# A nanobody against a Fic family toxin

The target was the putative toxin component of a toxin-antitoxin system from Bacilli, a member of the Fic family. The sequence used may represent just one domain of the protein.

Target sequence: MFSKAAVLLINLIKKHPFHNANKRTAFLAAYIFLKLNGYSLKMENQEVVGFVVKIATYQGEFDELKEATTDVLKNNSTKIDTKK

The binder was a nanobody of 124 residues, numbered here sequentially along the chain rather than by an antibody scheme.

Starting design: QVQLVESGGGLVQAGGSLRLSCAASRRAYSIKAMAWFRQAPGKEREFVAKIFLHVGLATYGDSVKGRFTISRDNAEYLVYLQMDSLKPEDTAVYYCAAQGPRRRGIGEDELDYWGQGTQVTVSS

Here is the predicted structure of the unmutated complex.
């Protein structure tokens, strides 16, 4: 699940990597994807900026970026408890 | 074999700062990520931080987020842990660890190489 969110995030950022609005929209898309799948992604605004800029500027192997992005999303997400 | 040597541990007062270093010896280019773990007396080893060496993305354990920063110097095969706003609860032996290309995630069992550890003691 988190690797699908990572691929979504990376692909959206890479379409227009120099547009700040695109990076924020891409992060929102990943947030919504995880929320629809039962996870709440929480990152401070400054963390988000650094995260999406690193994705946008990385020029190396896609699998390395995918794994690293997956780890960040997973470690910053919690399962939504639906029990009331 | 990758050898990891930690340094920079010591005694510091609460609210203070320390910077730990981890030097990776030979064949460091075969590892994809480096991490810090810690173990306080009577407790299980706890994940602190991980950084992917080529990508530069990092992730943190909940108890240190906002206070600790992991960084890298790939030209010298060095990883640092900057520890700010230290609390007595941060007292532990801090271990550097490295993850090879076939391992994934932040579990203790997913780290292939371990240093001997460096003591950090935070007094109140």
């Amino acid at each position: 699940m988190f690797s699908k969110a990572a691929v979504l995030l990376i692909n959206l950022i890479k379409k227009h990597p120099f547009h700040n609005a695109n990076k924020r929209t891409a992060f929102l898309a990943a947030y919504i994807f995880l929320k629809l799948n039962g996870y709440s992604l929480k990152m401070e605004n400054q963390e988000v900026v650094g995260f999406v800029v690193k994705i946008a500027t990385y020029q190396g192997e896609f699998d390395e970026l995918k794994e690293a992005t997956t780890d960040v999303l997973k470690n910053n997400s919690t399962k939504i408890d639906t029990k009331k | 074999q990758v050898q990891l040597v930690e340094s920079g541990g010591g005694l510091v007062q609460a609210g203070g700062s320390l910077r730990l270093s981890c030097a990776a010896s030979r064949r460091a280019y075969s590892i994809k990520a480096m991490a810090w773990f810690r173990q306080a007396p009577g407790k299980e080893r706890e994940f602190v931080a991980k950084i992917f060496l080529h990508v530069g993305l990092a992730t943190y354990g909940d108890s240190v987020k906002g206070r600790f920063t992991i960084s890298r110097d790939n030209a010298e095969y060095l990883v640092y842990l900057q520890m700010d706003s230290l609390k007595p609860e941060d007292t532990a032996v801090y271990y550097c660890a490295a993850q090879g290309p076939r391992r994934r995630g932040i579990g203790e069992d997913e780290l292939d190489y371990w240093g001997q550890g460096t003591q950090v003691t935070v007094s109140s």

The site was mostly helical. On the target, F51, L65, A68 and V72 offered nonpolar surface, with Y58 nearby in a loop. E64, E67 and D71 formed an acidic edge, and K54, T69 and N75 added further polar groups. All the structures and outcomes here were computed, and none was measured in an assay.

The starting nanobody, our first lead, engaged this site mainly through CDR2, with help from K32 in CDR1, R104 in CDR3 and the framework residues Y60 and K65. Each candidate was made from the current lead and compared with it.

## CDR2 and the nonpolar patch

Carrying V55R, L57Y, T59S and R104Y, the first candidate was predicted to bind far more weakly than the current lead. In the lead, the binder's V55 lay against the target's Y58, E64, L65 and A68, and its L57 against F51, K54 and A68. The binder's T59 hydrogen-bonded to N75, and R104 made a salt bridge with E67. The candidate could not be placed reliably on the target, so we had no new contacts to read and could not single out any one mutation.

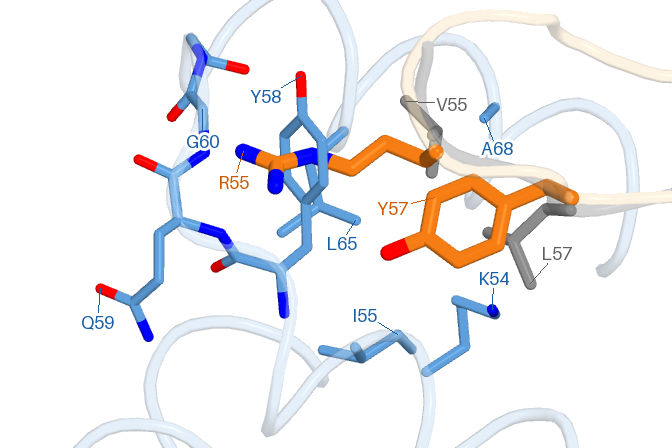
V55R and L57Y laid onto the earlier design's pose near target K54, Y58, L65 and A68, with old side chains in gray, new ones in orange and target residues in blue. In every panel, a dashed line is a polar contact in that particular model; only those that persist from model to model count as bonds in the text.

What happened to predicted binding with L57S was that it went down. Where leucine had rested against the target's F51, K54 and A68, serine only grazed those residues and V72. The binder's T59 picked up a contact with V72, but a small polar side chain probably left too much of this greasy surface uncovered.

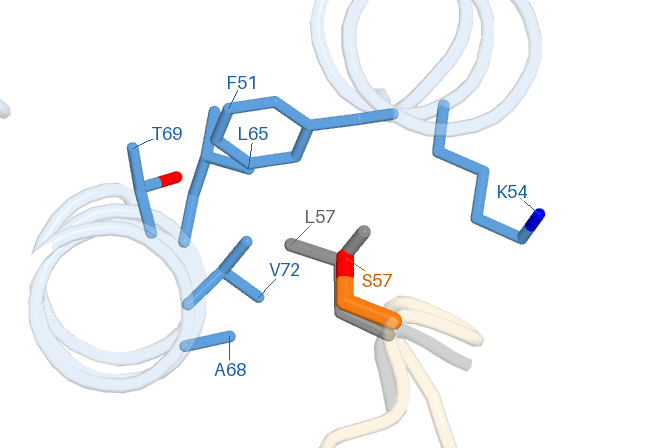
L57S beside target F51, K54, A68 and V72.

For L57Y with R103K, the computed verdict was a large setback. The binder's R103, in CDR3, had only brushed the target's E67, whereas L57 had been well seated. That made the tyrosine the likelier suspect, although this pair gave no dependable model of the complex and could not settle the question.

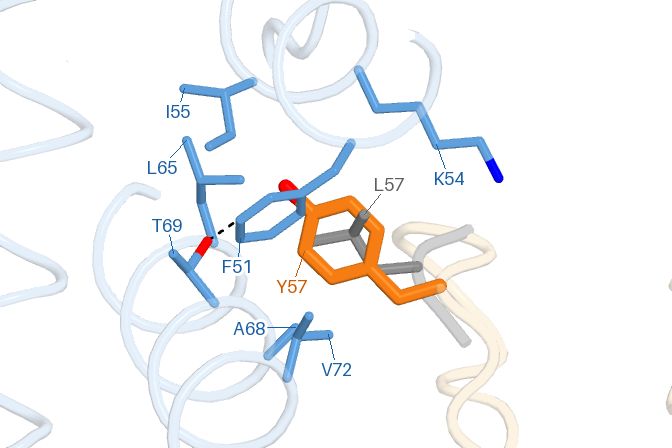
L57Y with target F51, K54, L65, A68 and V72.

L57R on its own made predicted binding much weaker, and again no trustworthy pose emerged. Arginine is long and positively charged. It presumably suited neither the nonpolar surface that leucine had covered nor the like charge of the target's K54.

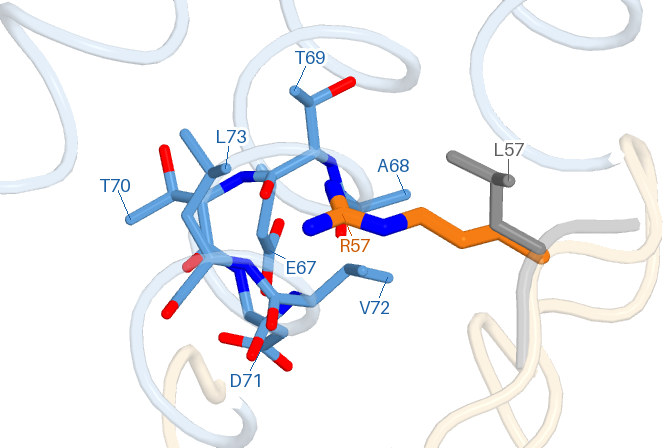
L57R laid onto the earlier design's pose, near target A68, T69, D71 and V72.

When L57Y was introduced alone, what we got was a steep decline in predicted binding, with no reliable placement on the target. So the tyrosine was enough by itself to produce the kind of loss seen in both earlier candidates that contained it. An aromatic ring might seem a natural partner for the target's F51, but this one was probably too bulky or too rigid for the space.

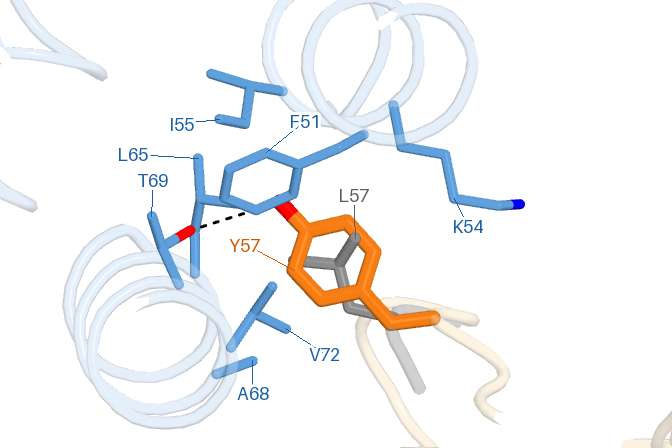
L57Y among target F51, K54, L65, A68 and V72.

With K32Y, L57V, R103Y and G105K, the binder formed a far weaker modelled interaction than the current lead. Its Y32 touched the target's E64 and E67 but could not keep the lysine's salt bridge to E67. V57 reached K54 and V72 while losing F51 and A68. In CDR3, Y103 still only skimmed E67, and K105 found no steady partner. The binder gained a backbone hydrogen bond from G56 to the target's K54 and a contact from T59 to V72, but the lost charge pair and the shorter side chain at 57 plausibly mattered more.

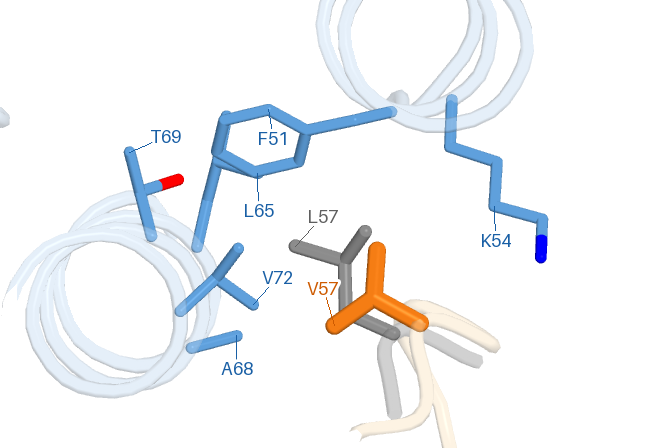
L57V near target F51, K54, A68 and V72.

## Along the helix, between Y58 and N75

With T59I and G105I, predicted binding went up. The binder's T59 had touched and hydrogen-bonded to the target's N75. Isoleucine gave up that bond but lay across D71, V72 and N75, and the binder's L57 now reached V72 too. Elsewhere, its Q99 gained a hydrogen bond to E67, while K32 lost its close packing there and R104 its salt bridge. I105 had no steady contact, so better nonpolar coverage of V72 was the likelier explanation, though neither mutation was tested alone. Both were carried forward into the new lead.

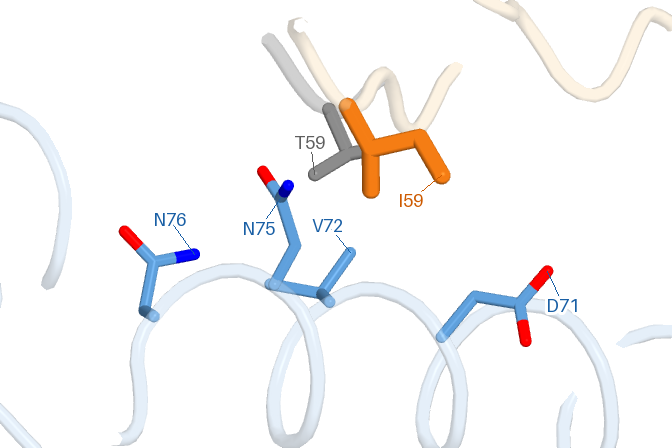
T59I with target D71, V72 and N75.

The summary for V55M was a large predicted setback. Methionine kept the valine's contacts with the target's Y58, L65 and A68 and lost only the one with E64. So small a change in contacts did not explain the size of the drop. Perhaps a long, flexible side chain fitted this part of CDR2 less well than a compact, branched one.

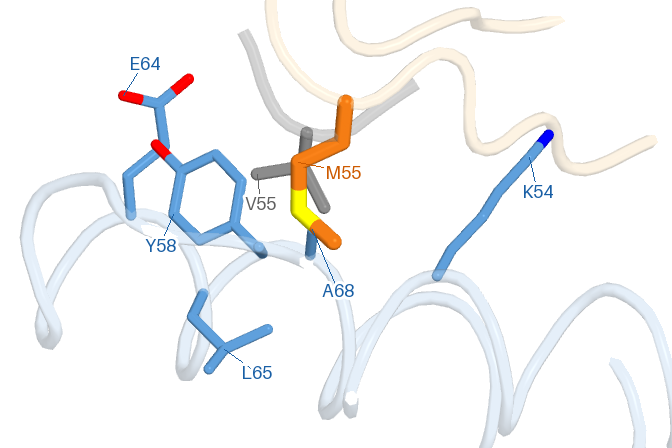
V55M near target Y58, E64, L65 and A68.

F52Y made predicted binding stronger. The binder's phenylalanine had lain over the target's E67, A68 and D71, and tyrosine kept all of that while adding a hydrogen bond to D71. Because this was a single mutation, the inference was fairly direct: the ring preserved the fit, and the hydroxyl gave a neighbouring carboxylate a partner. This candidate became the current lead.

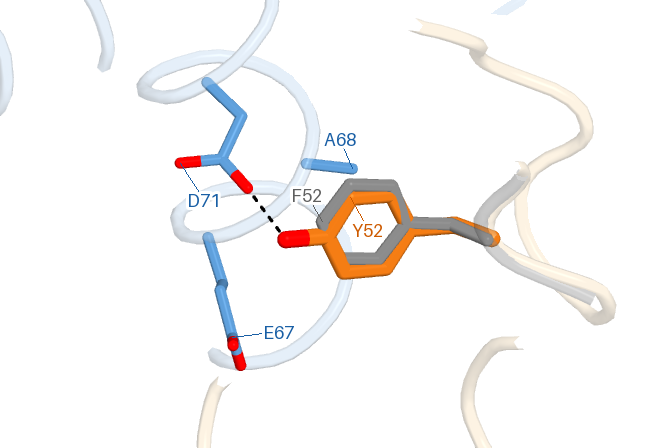
F52Y with target E67, A68 and D71.

Introducing Y52R and L57A brought a sharp decline in predicted binding. The binder's R52 formed salt bridges with the target's E67 and D71 and still touched E67 and A68, but A57 scarcely reached K54, A68 and V72 and left F51 altogether. The binder's V55 gained a contact with the target's K54, while its K65 lost a hydrogen bond to the backbone of N75. The new charge pairs apparently could not make up for removing the ring and the leucine together.

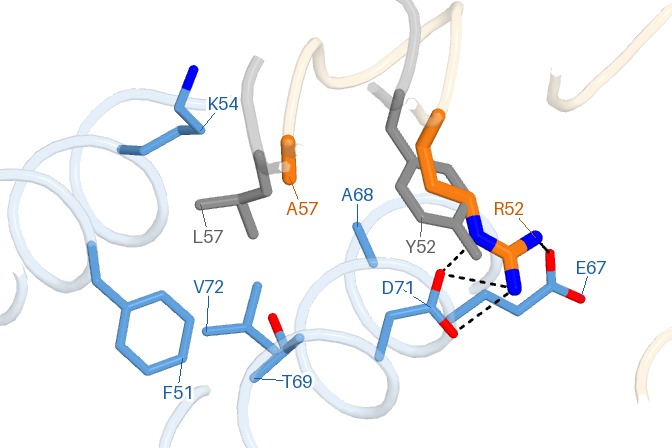
Y52R and L57A near target F51, K54, E67, A68, D71 and V72.

## The acidic edge and the surface beside it

Carrying I31L, H54K, I105G and L111F, the binder was predicted to hold the target more strongly than the current lead did. Its H54 had touched and hydrogen-bonded to the target's E64, and lysine made a salt bridge there instead. L31 in CDR1, and G105 and F111 in CDR3, had no steady contact with the target. The binder also regained K32's packing against E67 and added hydrogen bonds from Y52 to E67 and from the G56 backbone to the target's K54, while V55 drew away from E64 and A68. The salt bridge was an appealing explanation, but it was never isolated. All four mutations went into the new lead, returning position 105 to its original glycine.

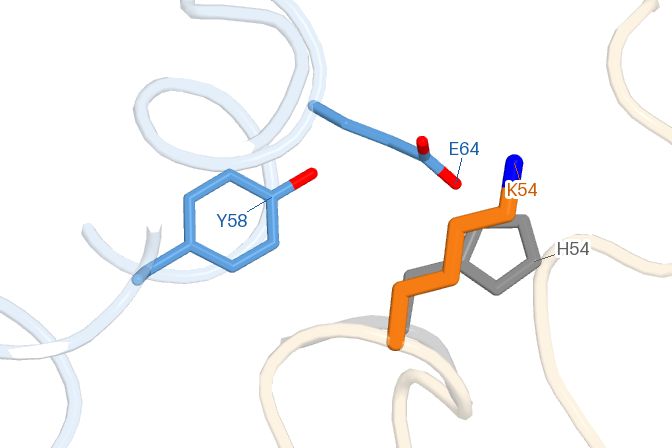
H54K beside target Y58 and E64.

With L57Q, computed binding went down. Glutamine kept contact with the target's F51, A68 and V72, lost K54, and hydrogen-bonded to T69, including its backbone. The binder's V55 returned to E64 and A68, while Y52 lost its bond to E67. Notice that extra hydrogen bonds did not guarantee a gain. Burying an amide means stripping water from it, and leucine probably covered this patch at lower cost.

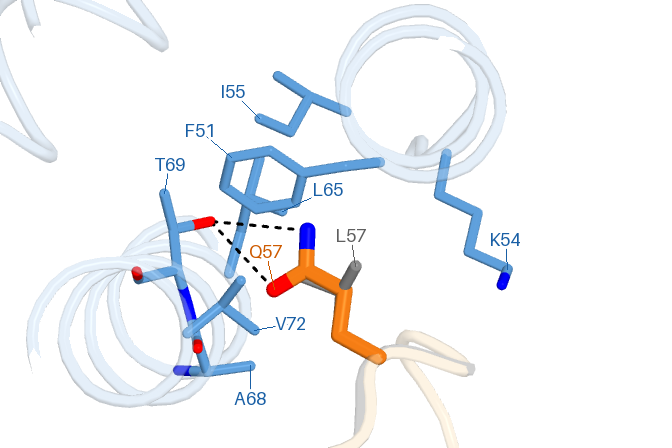
L57Q among target F51, K54, A68, T69 and V72.

For K50R, V55P, A58L and I59W, the prediction amounted to a major setback. The binder's R50 lost the lysine's faint contact with the target's E67 and D71. P55 stayed against the target's Y58, and L58, like the alanine before it, hardly met V72. W59 retained D71, V72 and N75 and added a hydrogen bond to N75. Around them, the binder's L57 shifted from V72 to T69, Y52 lost its bond to E67, and Y60 lost its backbone bond to N75, although K65 gained a bond to N76. The bulky tryptophan or the proline may have displaced CDR2, but their effects could not be separated.

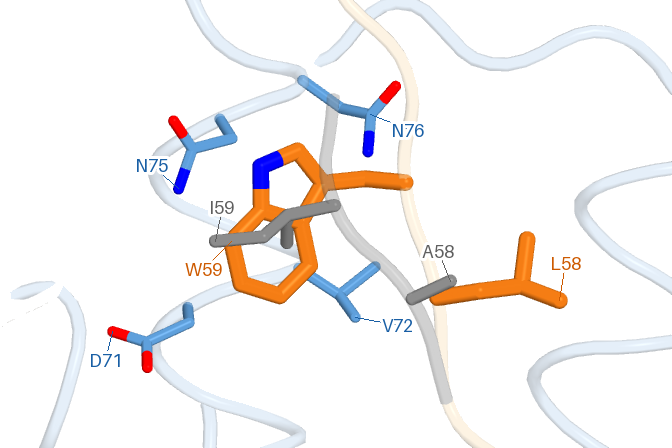
I59W and A58L near target D71, V72, N75 and N76.

## The two ends of the CDR2 contact surface

K32R, G56S, L57I and I59L together made predicted binding weaker. The binder's R32 still touched the target's E67 but moved its salt bridge to E64, and S56 kept the backbone bond to the target's K54. I57 and L59 each retained their other partners, yet both lost V72. The binder's own K54 gained a salt bridge with E61 and packing against E64, its Y52 bonded to the backbone of E67 in place of the earlier bond, and its K65 lost the bond to the backbone of N75. Uncovering V72 was a plausible cost, suggesting that shape mattered even between leucine and isoleucine.

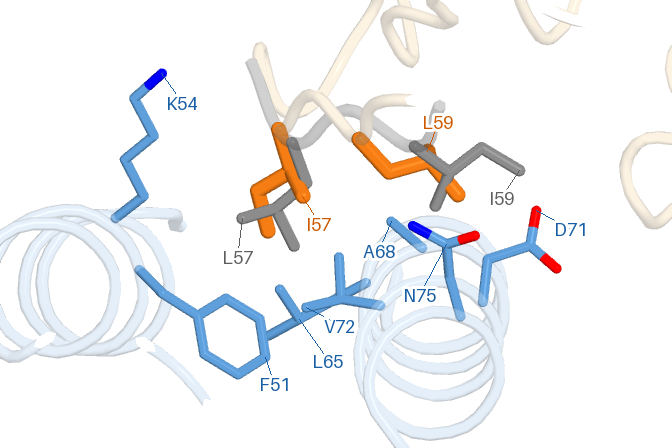
L57I and I59L with target F51, K54, A68, D71, V72 and N75.

Once G56W, L57Y, A58E and I59F were introduced, we got a large decline in predicted binding. These mutations put three aromatic rings and an acid into the stretch of CDR2 that had met the target's F51, K54, V72 and N75, and no convincing pose was found. L57Y had caused a similar loss alone in the starting design, so we learned little about the other three.

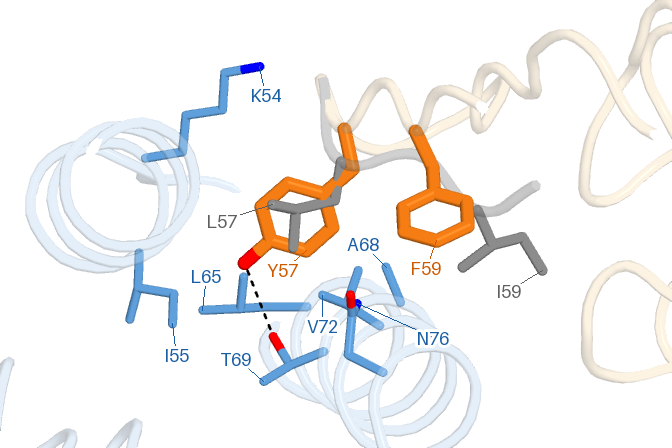
L57Y and I59F near target K54, A68, V72 and N76.

With K50H, Y52L, G56Q and R103H, the binder's modelled interaction was far weaker than that of the current lead. L52 touched only the target's A68, giving up the tyrosine's packing and hydrogen bonds at E67 and D71. Q56 lost the backbone bond to the target's K54, and neither histidine kept the faint contacts of the residue it replaced. The binder's K54 and V55 settled against E64, and V55 against A68, but K32 loosened from E67, and Y60 and K65 lost their hydrogen bonds to N75. Removing the tyrosine probably contributed, although the losses ran across the interface.

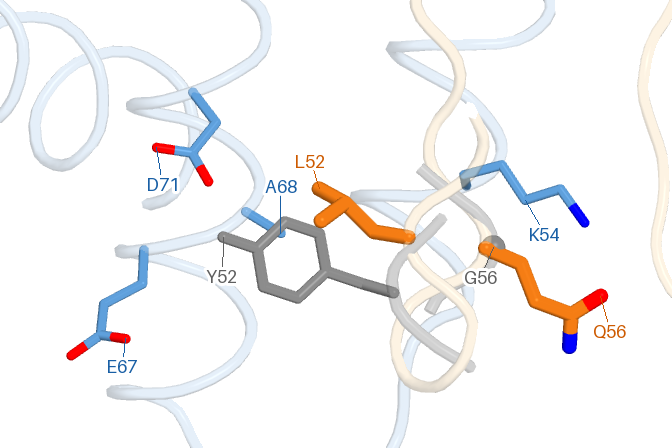
Y52L and G56Q near target K54, E67, A68 and D71.

## What the target wanted from a binder

The best design overall differed from the start by I31L, F52Y, H54K, T59I and L111F. It was predicted to bind far better than the starting nanobody, and its interface was modelled with confidence.

Final design: QVQLVESGGGLVQAGGSLRLSCAASRRAYSLKAMAWFRQAPGKEREFVAKIYLKVGLAIYGDSVKGRFTISRDNAEYLVYLQMDSLKPEDTAVYYCAAQGPRRRGIGEDEFDYWGQGTQVTVSS

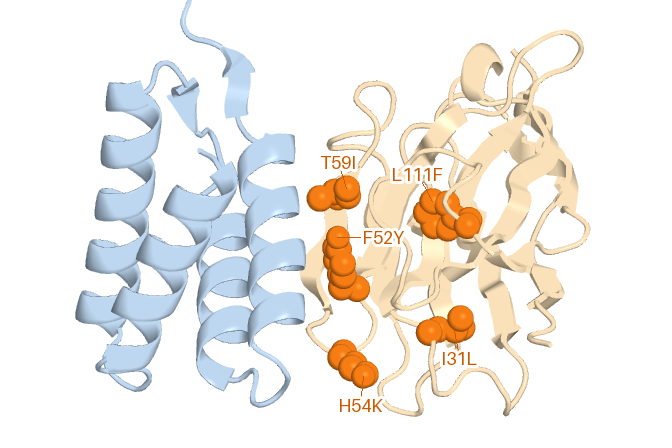
The whole final complex, with the target in pale blue, the binder in pale orange and the side chains that differ from the start as orange spheres.

The predictions favored a binder whose CDR2 covered the nonpolar patch with well-fitted aliphatic side chains. That meant leucine at 57 against the target's F51, K54, A68 and V72, isoleucine at 59 across D71, V72 and N75, and a compact valine at 55 against Y58. Every candidate that replaced L57 fared worse.

Along the target's acidic edge, they favored tyrosine at binder position 52, combining ring contact with hydrogen bonds to E67 and D71. Positive charges completed that edge, with the binder's K32 and R104 paired with E67 and its K54 with E64, though none was tested alone. Hydrogen bonds from the binder's G56 to the target's K54, and from its Y60 and K65 to N75, secured the margins.

The clearest things to avoid were tyrosine, arginine or a polar residue such as serine or glutamine at 57, and methionine at 55. Less certainly, the predictions also argued against large rings at 59 and against giving up the ring at 52. New hydrogen bonds and salt bridges accompanied predicted gains only when the nonpolar fit around L57 stayed intact.